Side-chain edits in a nanobody against cgi121

A lysine in a surface loop, just past a cluster of acidic residues, marks this site on cgi121, a subunit of the EKC/KEOPS complex from Schizosaccharomyces pombe. The binder is a 120-residue nanobody. All structures and outcomes here are computed, so experiments might show something different.

Target sequence: MILPLFPETQVHVFVYENVSNCAAIHEQLISQNPIYDYAFLDAATILYKKQVYSAIIRALEDRRDEQMKTKTIHSEVILSLSPKTEISSAFRQFSMTKKSKNIVVVKIDSKLTEEEEFERLDKLVEGNRVEFSDEELQKLIDFKVLKKNYKLDPSTLENPLASILSSIALRGYS

Starting nanobody: QWQLVESGGGLVQAGGSLRLSCTASGFTFDSYRMGWYRQTAGNEREWVALFARSGQISSADSVKGRFTISRDNAKNTVYLQMNSLKPEDTAVYYCTARLYDKISATEDYWGQGTPVTVSS

Modelled complex:
């Protein structure tokens, strides 16, 4: 998929449920194995497709403007999900952990079709692929985690999407 | 060879000010994105402020309005002016230079760090 503001950047997003090997993937990420050069997100933190796309757009804007805070574009996506500028808290809140069960996987700067990228990723992830859709994401979200991560209270629950997207878009500008 | 050297750290009372300097040798830093990160004991390095080659500046929410990054190309030096210091600002401050080429790959260079202690 190609984002209108970044026409030369191909992006793919995959969702897996019931992943059995998150600990092994996590070890490869710590080792900086280039085969694992993806953003691995805990699906318990993701409610909307637009949440992921907004984080991708923010990361790409920061790369364009030489304002990336982290080492890779994929780690920058993880930071960009956070309403705060603290790198360590963003990773604790949004990254896949050894104990994650469901994941969202982002590839930026892909040179492959979606199906080709899936074939590579499917060799790495032991789980069941589901559609990247709001319907599937709603089955995997933990609303307690979402409310905590974005500080959603009863007054903001009427329009949680707008509050979440504002947090992503405006972080560090205020 | 290629170096970043920080200076200007030390002990200061809360509410005080310090100016950190980072001088590059072995290269001209105007080809690099410059920045400051800090690390408290037991934690990972955190972003403080960045200075893009374009002149675009950003800073972390925790320091916005108090810390200002600037650069002097003639001296190959980037500065961090730290005002209204709080005990929470106690950390080792690291200067960094990031090389952006026309490929998305980046290389990061780090100074050795300069400790800042803010006493209450």
């Amino acid at each position: 998929m190609i984002l209108p503001l970044f026409p030369e950047t191909q992006v793919h997003v995959f969702v897996y449920e019931n992943v059995s090997n998150c600990a092994a993937i996590h070890e490869q990420l710590i080792s900086q194995n280039p085969i694992y050069d993806y953003a691995f997100l805990d699906a318990a933190t993701i409610l909307y497709k637009k949440q992921v796309y907004s984080a991708i757009i923010r990361a790409l804007e920061d790369r364009r403007d030489e304002q990336m805070k982290t080492k890779t574009i994929h780690s920058e996506v993880i930071l960009s999900l956070s309403p705060k500028t603290e790198i360590s808290s963003a990773f604790r809140q949004f990254s896949m952990t050894k104990k994650s069960k469901n994941i969202v996987v982002v590839k930026i700067d892909s040179k492959l079709t979606e199906e080709e990228e899936f074939e590579r990723l499917d060799k790495l992830v032991e789980g069941n692929r589901v559609e990247f859709s709001d319907e599937e994401l709603q089955k995997l979200i933990d609303f307690k985690v979402l409310k905590k991560n974005y500080k959603l209270d009863p007054s903001t629950l009427e329009n949680p999407l707008a509050s979440i997207l504002s947090s992503i878009a405006l972080r560090g500008y205020s | 060879q290629w170096q970043l050297v920080e200076s200007g750290g030390g002990l200061v009372q809360a509410g005080g000010s310090l100016r950190l300097s980072c001088t590059a040798s072995g290269f001209t830093f105007d080809s690099y994105r410059m920045g400051w990160y800090r690390q408290t004991a037991g934690n990972e390095r955190e972003w403080v402020a960045l200075f893009a080659r374009s002149g675009q500046i950003s800073s972390a929410d925790s320091v916005k309005g108090r810390f200002t990054i600037s650069r002097d190309n003639a001296k190959n030096t980037v500065y961090l002016q730290m005002n209204s210091l709080k005990p929470e600002d106690t950390a080792v401050y690291y200067c960094t230079a990031r090389l952006y080429d026309k490929i998305s790959a980046t290389e990061d260079y780090w100074g050795q760090g300069t400790p800042v202690t803010v006493s209450s």

Numbering runs sequentially along each chain, with no antibody scheme, which makes that lysine K69. At the start, binder W47 and L50 lie against it, while CDR2 runs along target D65 to Q67. Each variant is built on and compared with the template, meaning the best design so far.

The first variant, A52V+Y100W, has a strongly negative predicted effect. In the template, A52 in CDR2 only grazes target D65, E66 and Q67, and Y100 in CDR3 rests against E66. Both edits add bulk near the same stretch, so crowding is plausible, but the variant has no reliable pose in which to check.

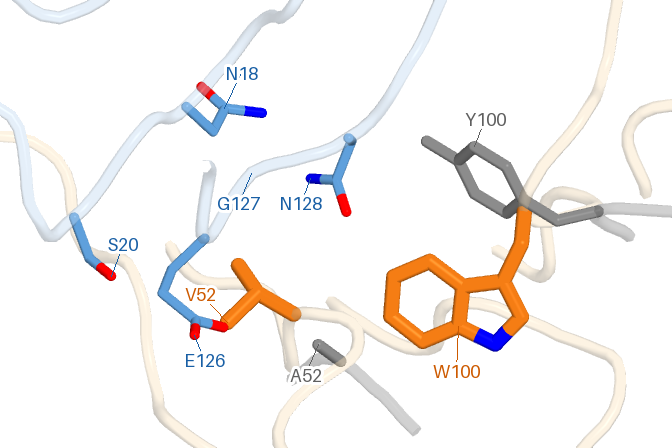
A52V+Y100W near target N18, E126 and N128, with the old binder overlaid on the new pose, old side chains in gray, new ones in orange and target residues in blue. These views use one predicted model apiece and draw its polar contacts as dashes; the description keeps to bonds found in a majority of the models.

R33K+Y100W is far inferior by the score. R33 in CDR1 normally touches target E66 and hydrogen-bonds to the M68 backbone. Lysine keeps the charge but lacks arginine's reach and flat array of donors. The model cannot place this variant with confidence, and either edit could be responsible.

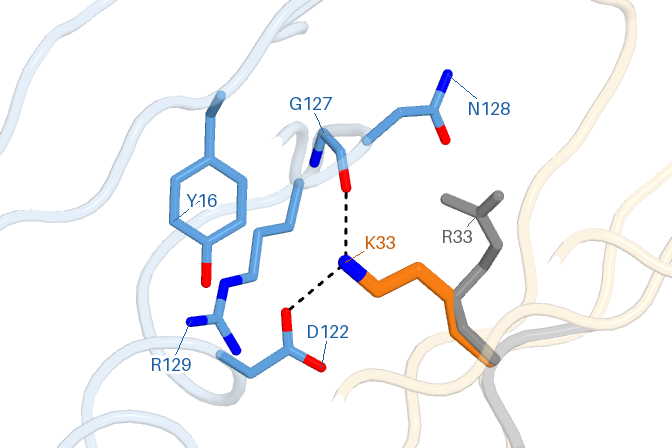
R33K, with the old binder overlaid on the new pose, near target Y16, D122 and R129.

With R53K+Y100W, binding is again much less likely, by the model. Binder R53 has a salt bridge and a backbone hydrogen bond to target E66, and the new pose is too uncertain to show whether lysine keeps them. Y100W is the common suspect in these three variants, although it is never tested alone. The starting design stays the template.

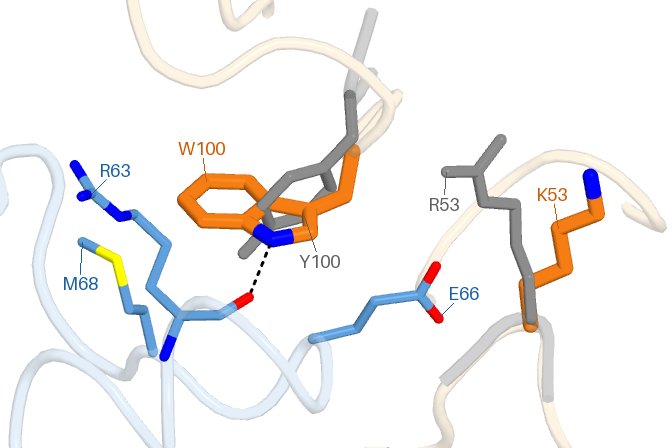
R53K+Y100W with target R63, E66 and M68.

Q56R is predicted to stabilize the complex and is carried forward. This CDR2 glutamine lies against target D65 and Q67, with a backbone hydrogen bond to Q67. Arginine keeps all of that and adds a salt bridge to D65, a reasonable match for an acidic patch. Binder W47 also gains contact with target I87 and a hydrogen bond to the T85 backbone, so the benefit may not be purely local.

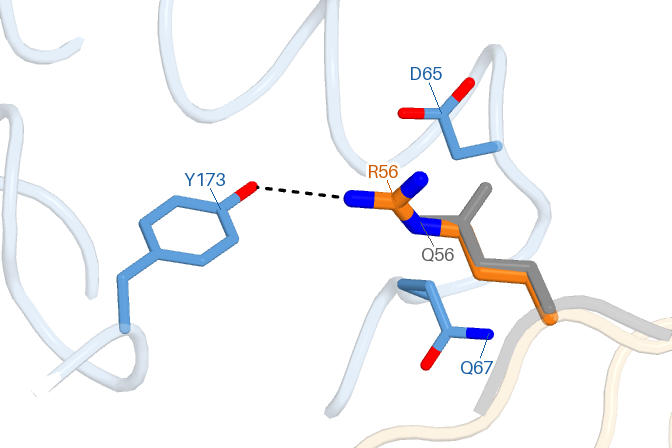
Q56R with target D65, Q67 and Y173.

L50Y+R98E+I103G makes a far poorer predicted binder, with no dependable pose. In the template, L50 sits against target Q67 and K69, R98 in CDR3 hydrogen-bonds to the target T70 backbone, and I103 is marginal. Tyrosine may be too large at 50, and glutamate cannot replace arginine as a hydrogen-bond donor, but the effects cannot be separated.

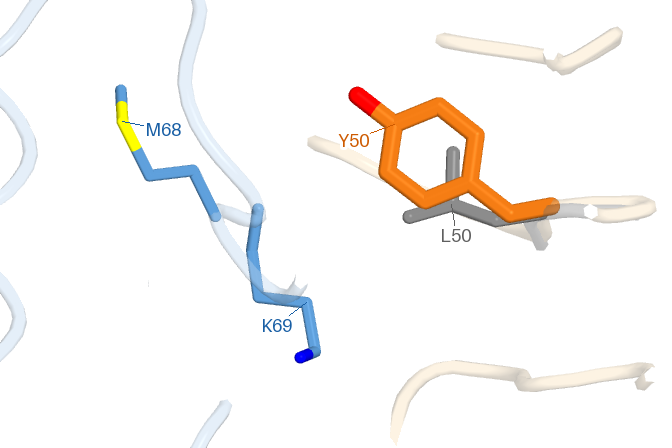
L50Y, with the old binder overlaid on the new pose, beside target M68 and K69.

F51L+R98E is predicted to destabilize the complex severely. Binder F51 has no consistent target contact, which points suspicion at the charge reversal and the likely loss of the bond to target T70. Still, the new pose is unreliable, and F51L could act through the nanobody's own fold.

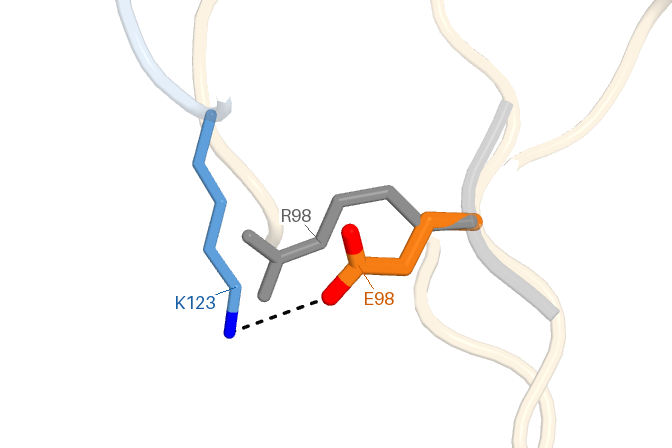
R98E, with the old binder overlaid on the new pose, near target K123.

For R33H+L50N+F51L, the predicted effect is large and negative. Histidine may be too short to reach the target M68 backbone as R33 does, and asparagine puts a polar group where leucine meets target Q67 and K69. No trustworthy pose emerges to confirm either idea, and the template still carries only Q56R.

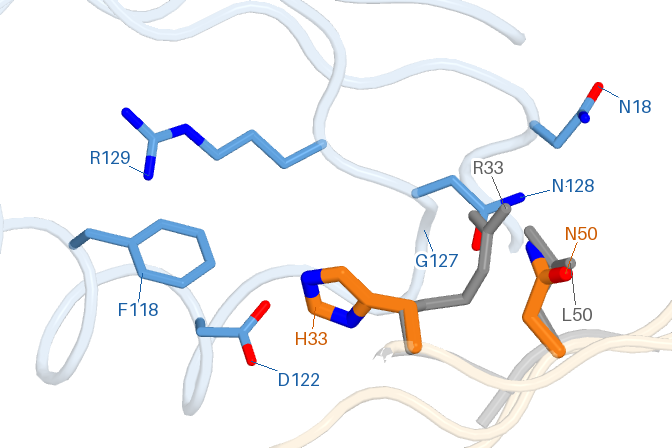
R33H+L50N, with the old binder overlaid on the new pose, near target F118, D122 and R129.

F51I+S58D+S104G+A105P is superior by the score and becomes the template. At binder position 58, serine's hydrogen bond to target Q67 gives way to an aspartate salt bridge with K69, despite the like charge of target D62 nearby. In CDR3, P105 meets target R63 and M68, where alanine had no steady contact, while binder I51 and G104 only brush the target. Binder Y100 and I103 gain hydrogen bonds to target M68 and R63 respectively, and R53 keeps only its salt bridge to E66. The credit belongs to the four edits as a set.

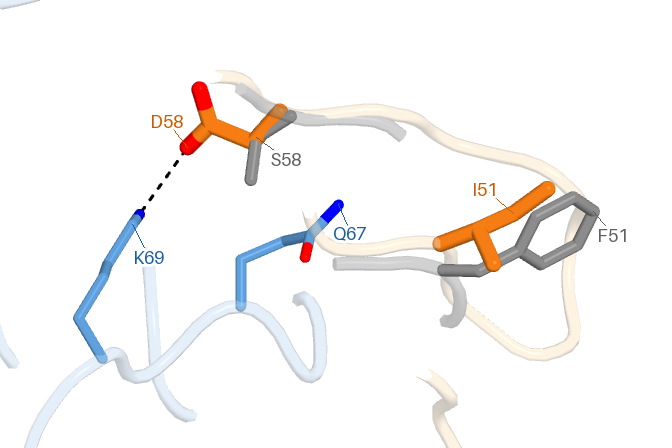
F51I+S58D with target Q67 and K69.

S59E is essentially neutral by the score and is not kept. The CDR2 serine has no regular partner, and glutamate scarcely reaches target G172. Elsewhere, binder L50 and A52 gain contacts with target Q67 and binder R56 forms a salt bridge to D62, while binder R33 and K64 lose some packing.

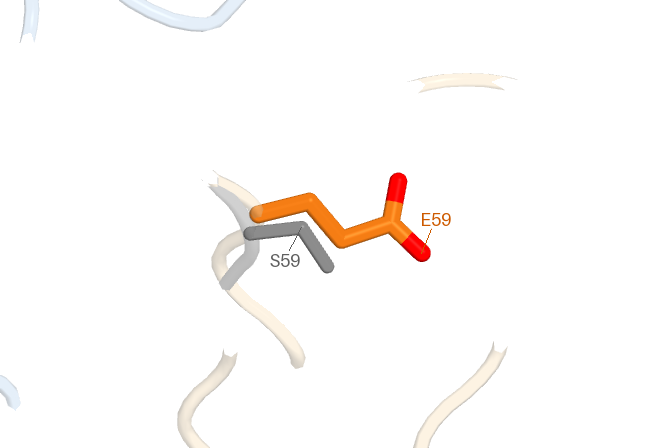
S59E, with no target residue near enough to draw.

R56H leaves predicted binding about level, so arginine stays. Histidine gives up the salt bridge to target D65, but keeps the backbone hydrogen bond to Q67 and settles against that residue. The salt bridge therefore looks dispensable in this template.

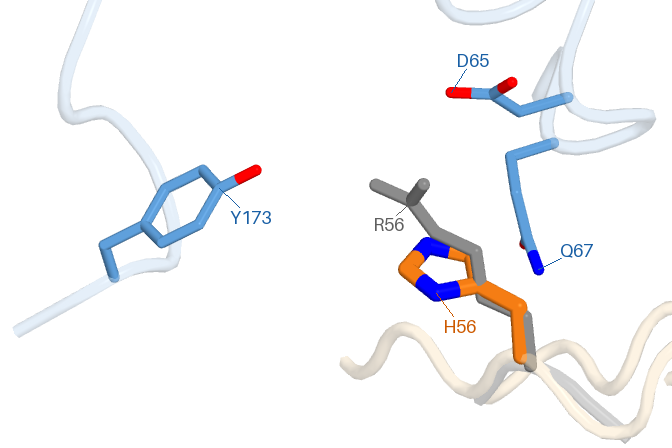
R56H with target D65, Q67 and Y173.

R56P is far less likely to bind, by the model, and yields no credible pose. Glutamine, arginine and histidine at this position all make the backbone hydrogen bond to target Q67. Proline has no amide hydrogen and restricts the backbone, so it probably disrupts that bond or the shape of CDR2.

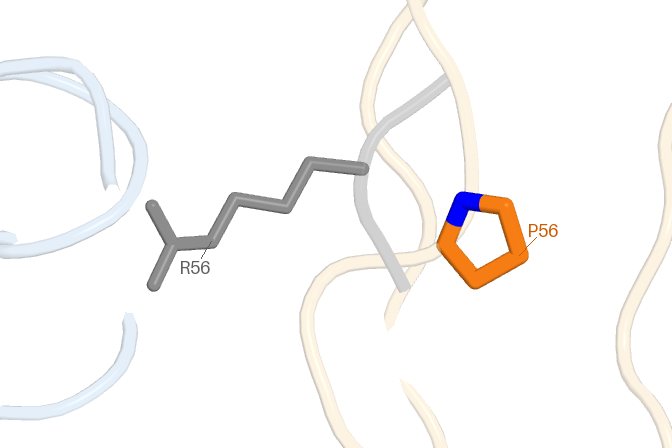
R56P, with the old binder overlaid on the new pose and no target residue near enough to draw.

S59Y has a slightly positive predicted effect and joins the template. Where serine had no steady contact, tyrosine just skims target T85. The changes elsewhere match those seen with S59E, so the contacts do not explain the small advantage.

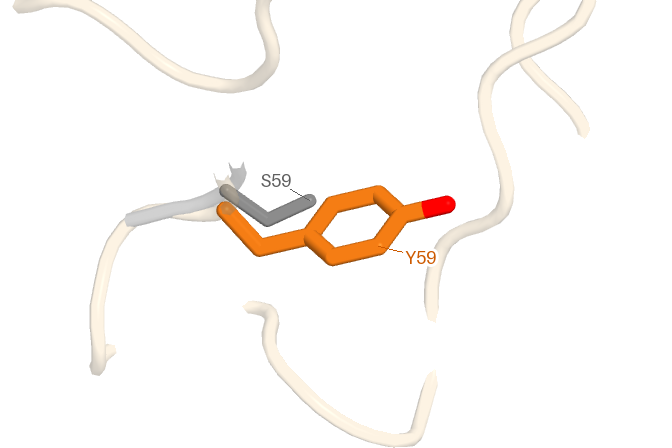
S59Y, with no target residue near enough to draw.

R53H is a poorer predicted binder. Histidine lies against target E66 and hydrogen-bonds to it through both side chain and backbone, but the salt bridge is gone, as is the backbone hydrogen bond from binder L50 to target Q67. Charge pairing seems to be worth more here than added neutral contacts.

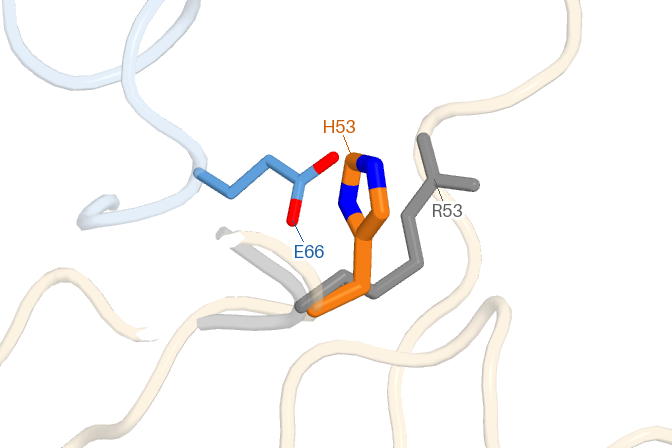
R53H with target E66.

D58T is predicted to destabilize the complex. Threonine hydrogen-bonds to target Q67, as the original serine did, but loses the salt bridge and packing with K69. Binder L50 and A52 also lose contacts with Q67. This single edit suggests that aspartate contributes in its own right, probably by pairing with the lysine.

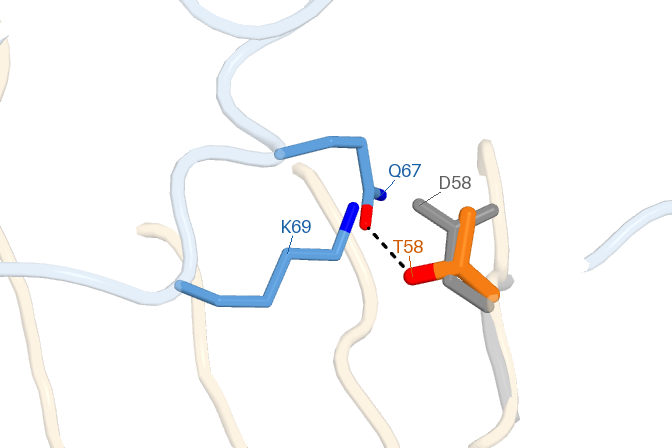
D58T with target Q67 and K69.

The best design overall is F51I+Q56R+S58D+S59Y+S104G+A105P, a far better predicted binder than the start, with a confidently modelled interface.

Final nanobody: QWQLVESGGGLVQAGGSLRLSCTASGFTFDSYRMGWYRQTAGNEREWVALIARSGRIDYADSVKGRFTISRDNAKNTVYLQMNSLKPEDTAVYYCTARLYDKIGPTEDYWGQGTPVTVSS

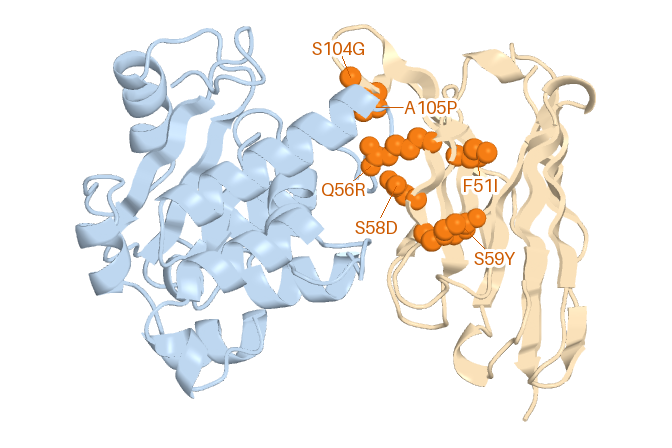
The final complex, with the target in pale blue, the binder in pale orange and side chains that differ from the start as orange spheres.

Against this target, the predictions favor matched charges in CDR2: arginine at 53 for target E66 and aspartate at 58 for target K69. Binder position 56 takes arginine or histidine, with its backbone free to bond to target Q67, and tyrosine at 59 is a minor bonus. In the modelled framework, E46, W47 and D61 hold target T85 to S88 and Y37 bonds to the K69 backbone, though no edit tests them.

The predictions also favor keeping the binder's arginine donors at 33 and 98 for the target backbone at M68 and T70, along with leucine at 50, a small residue at 52, tyrosine at 100 and proline at 105, all on the evidence of combined edits only. They argue against proline at 56 and against giving up the salt bridges at 53 or 58, and, less certainly, against tryptophan at 100 or glutamate at 98.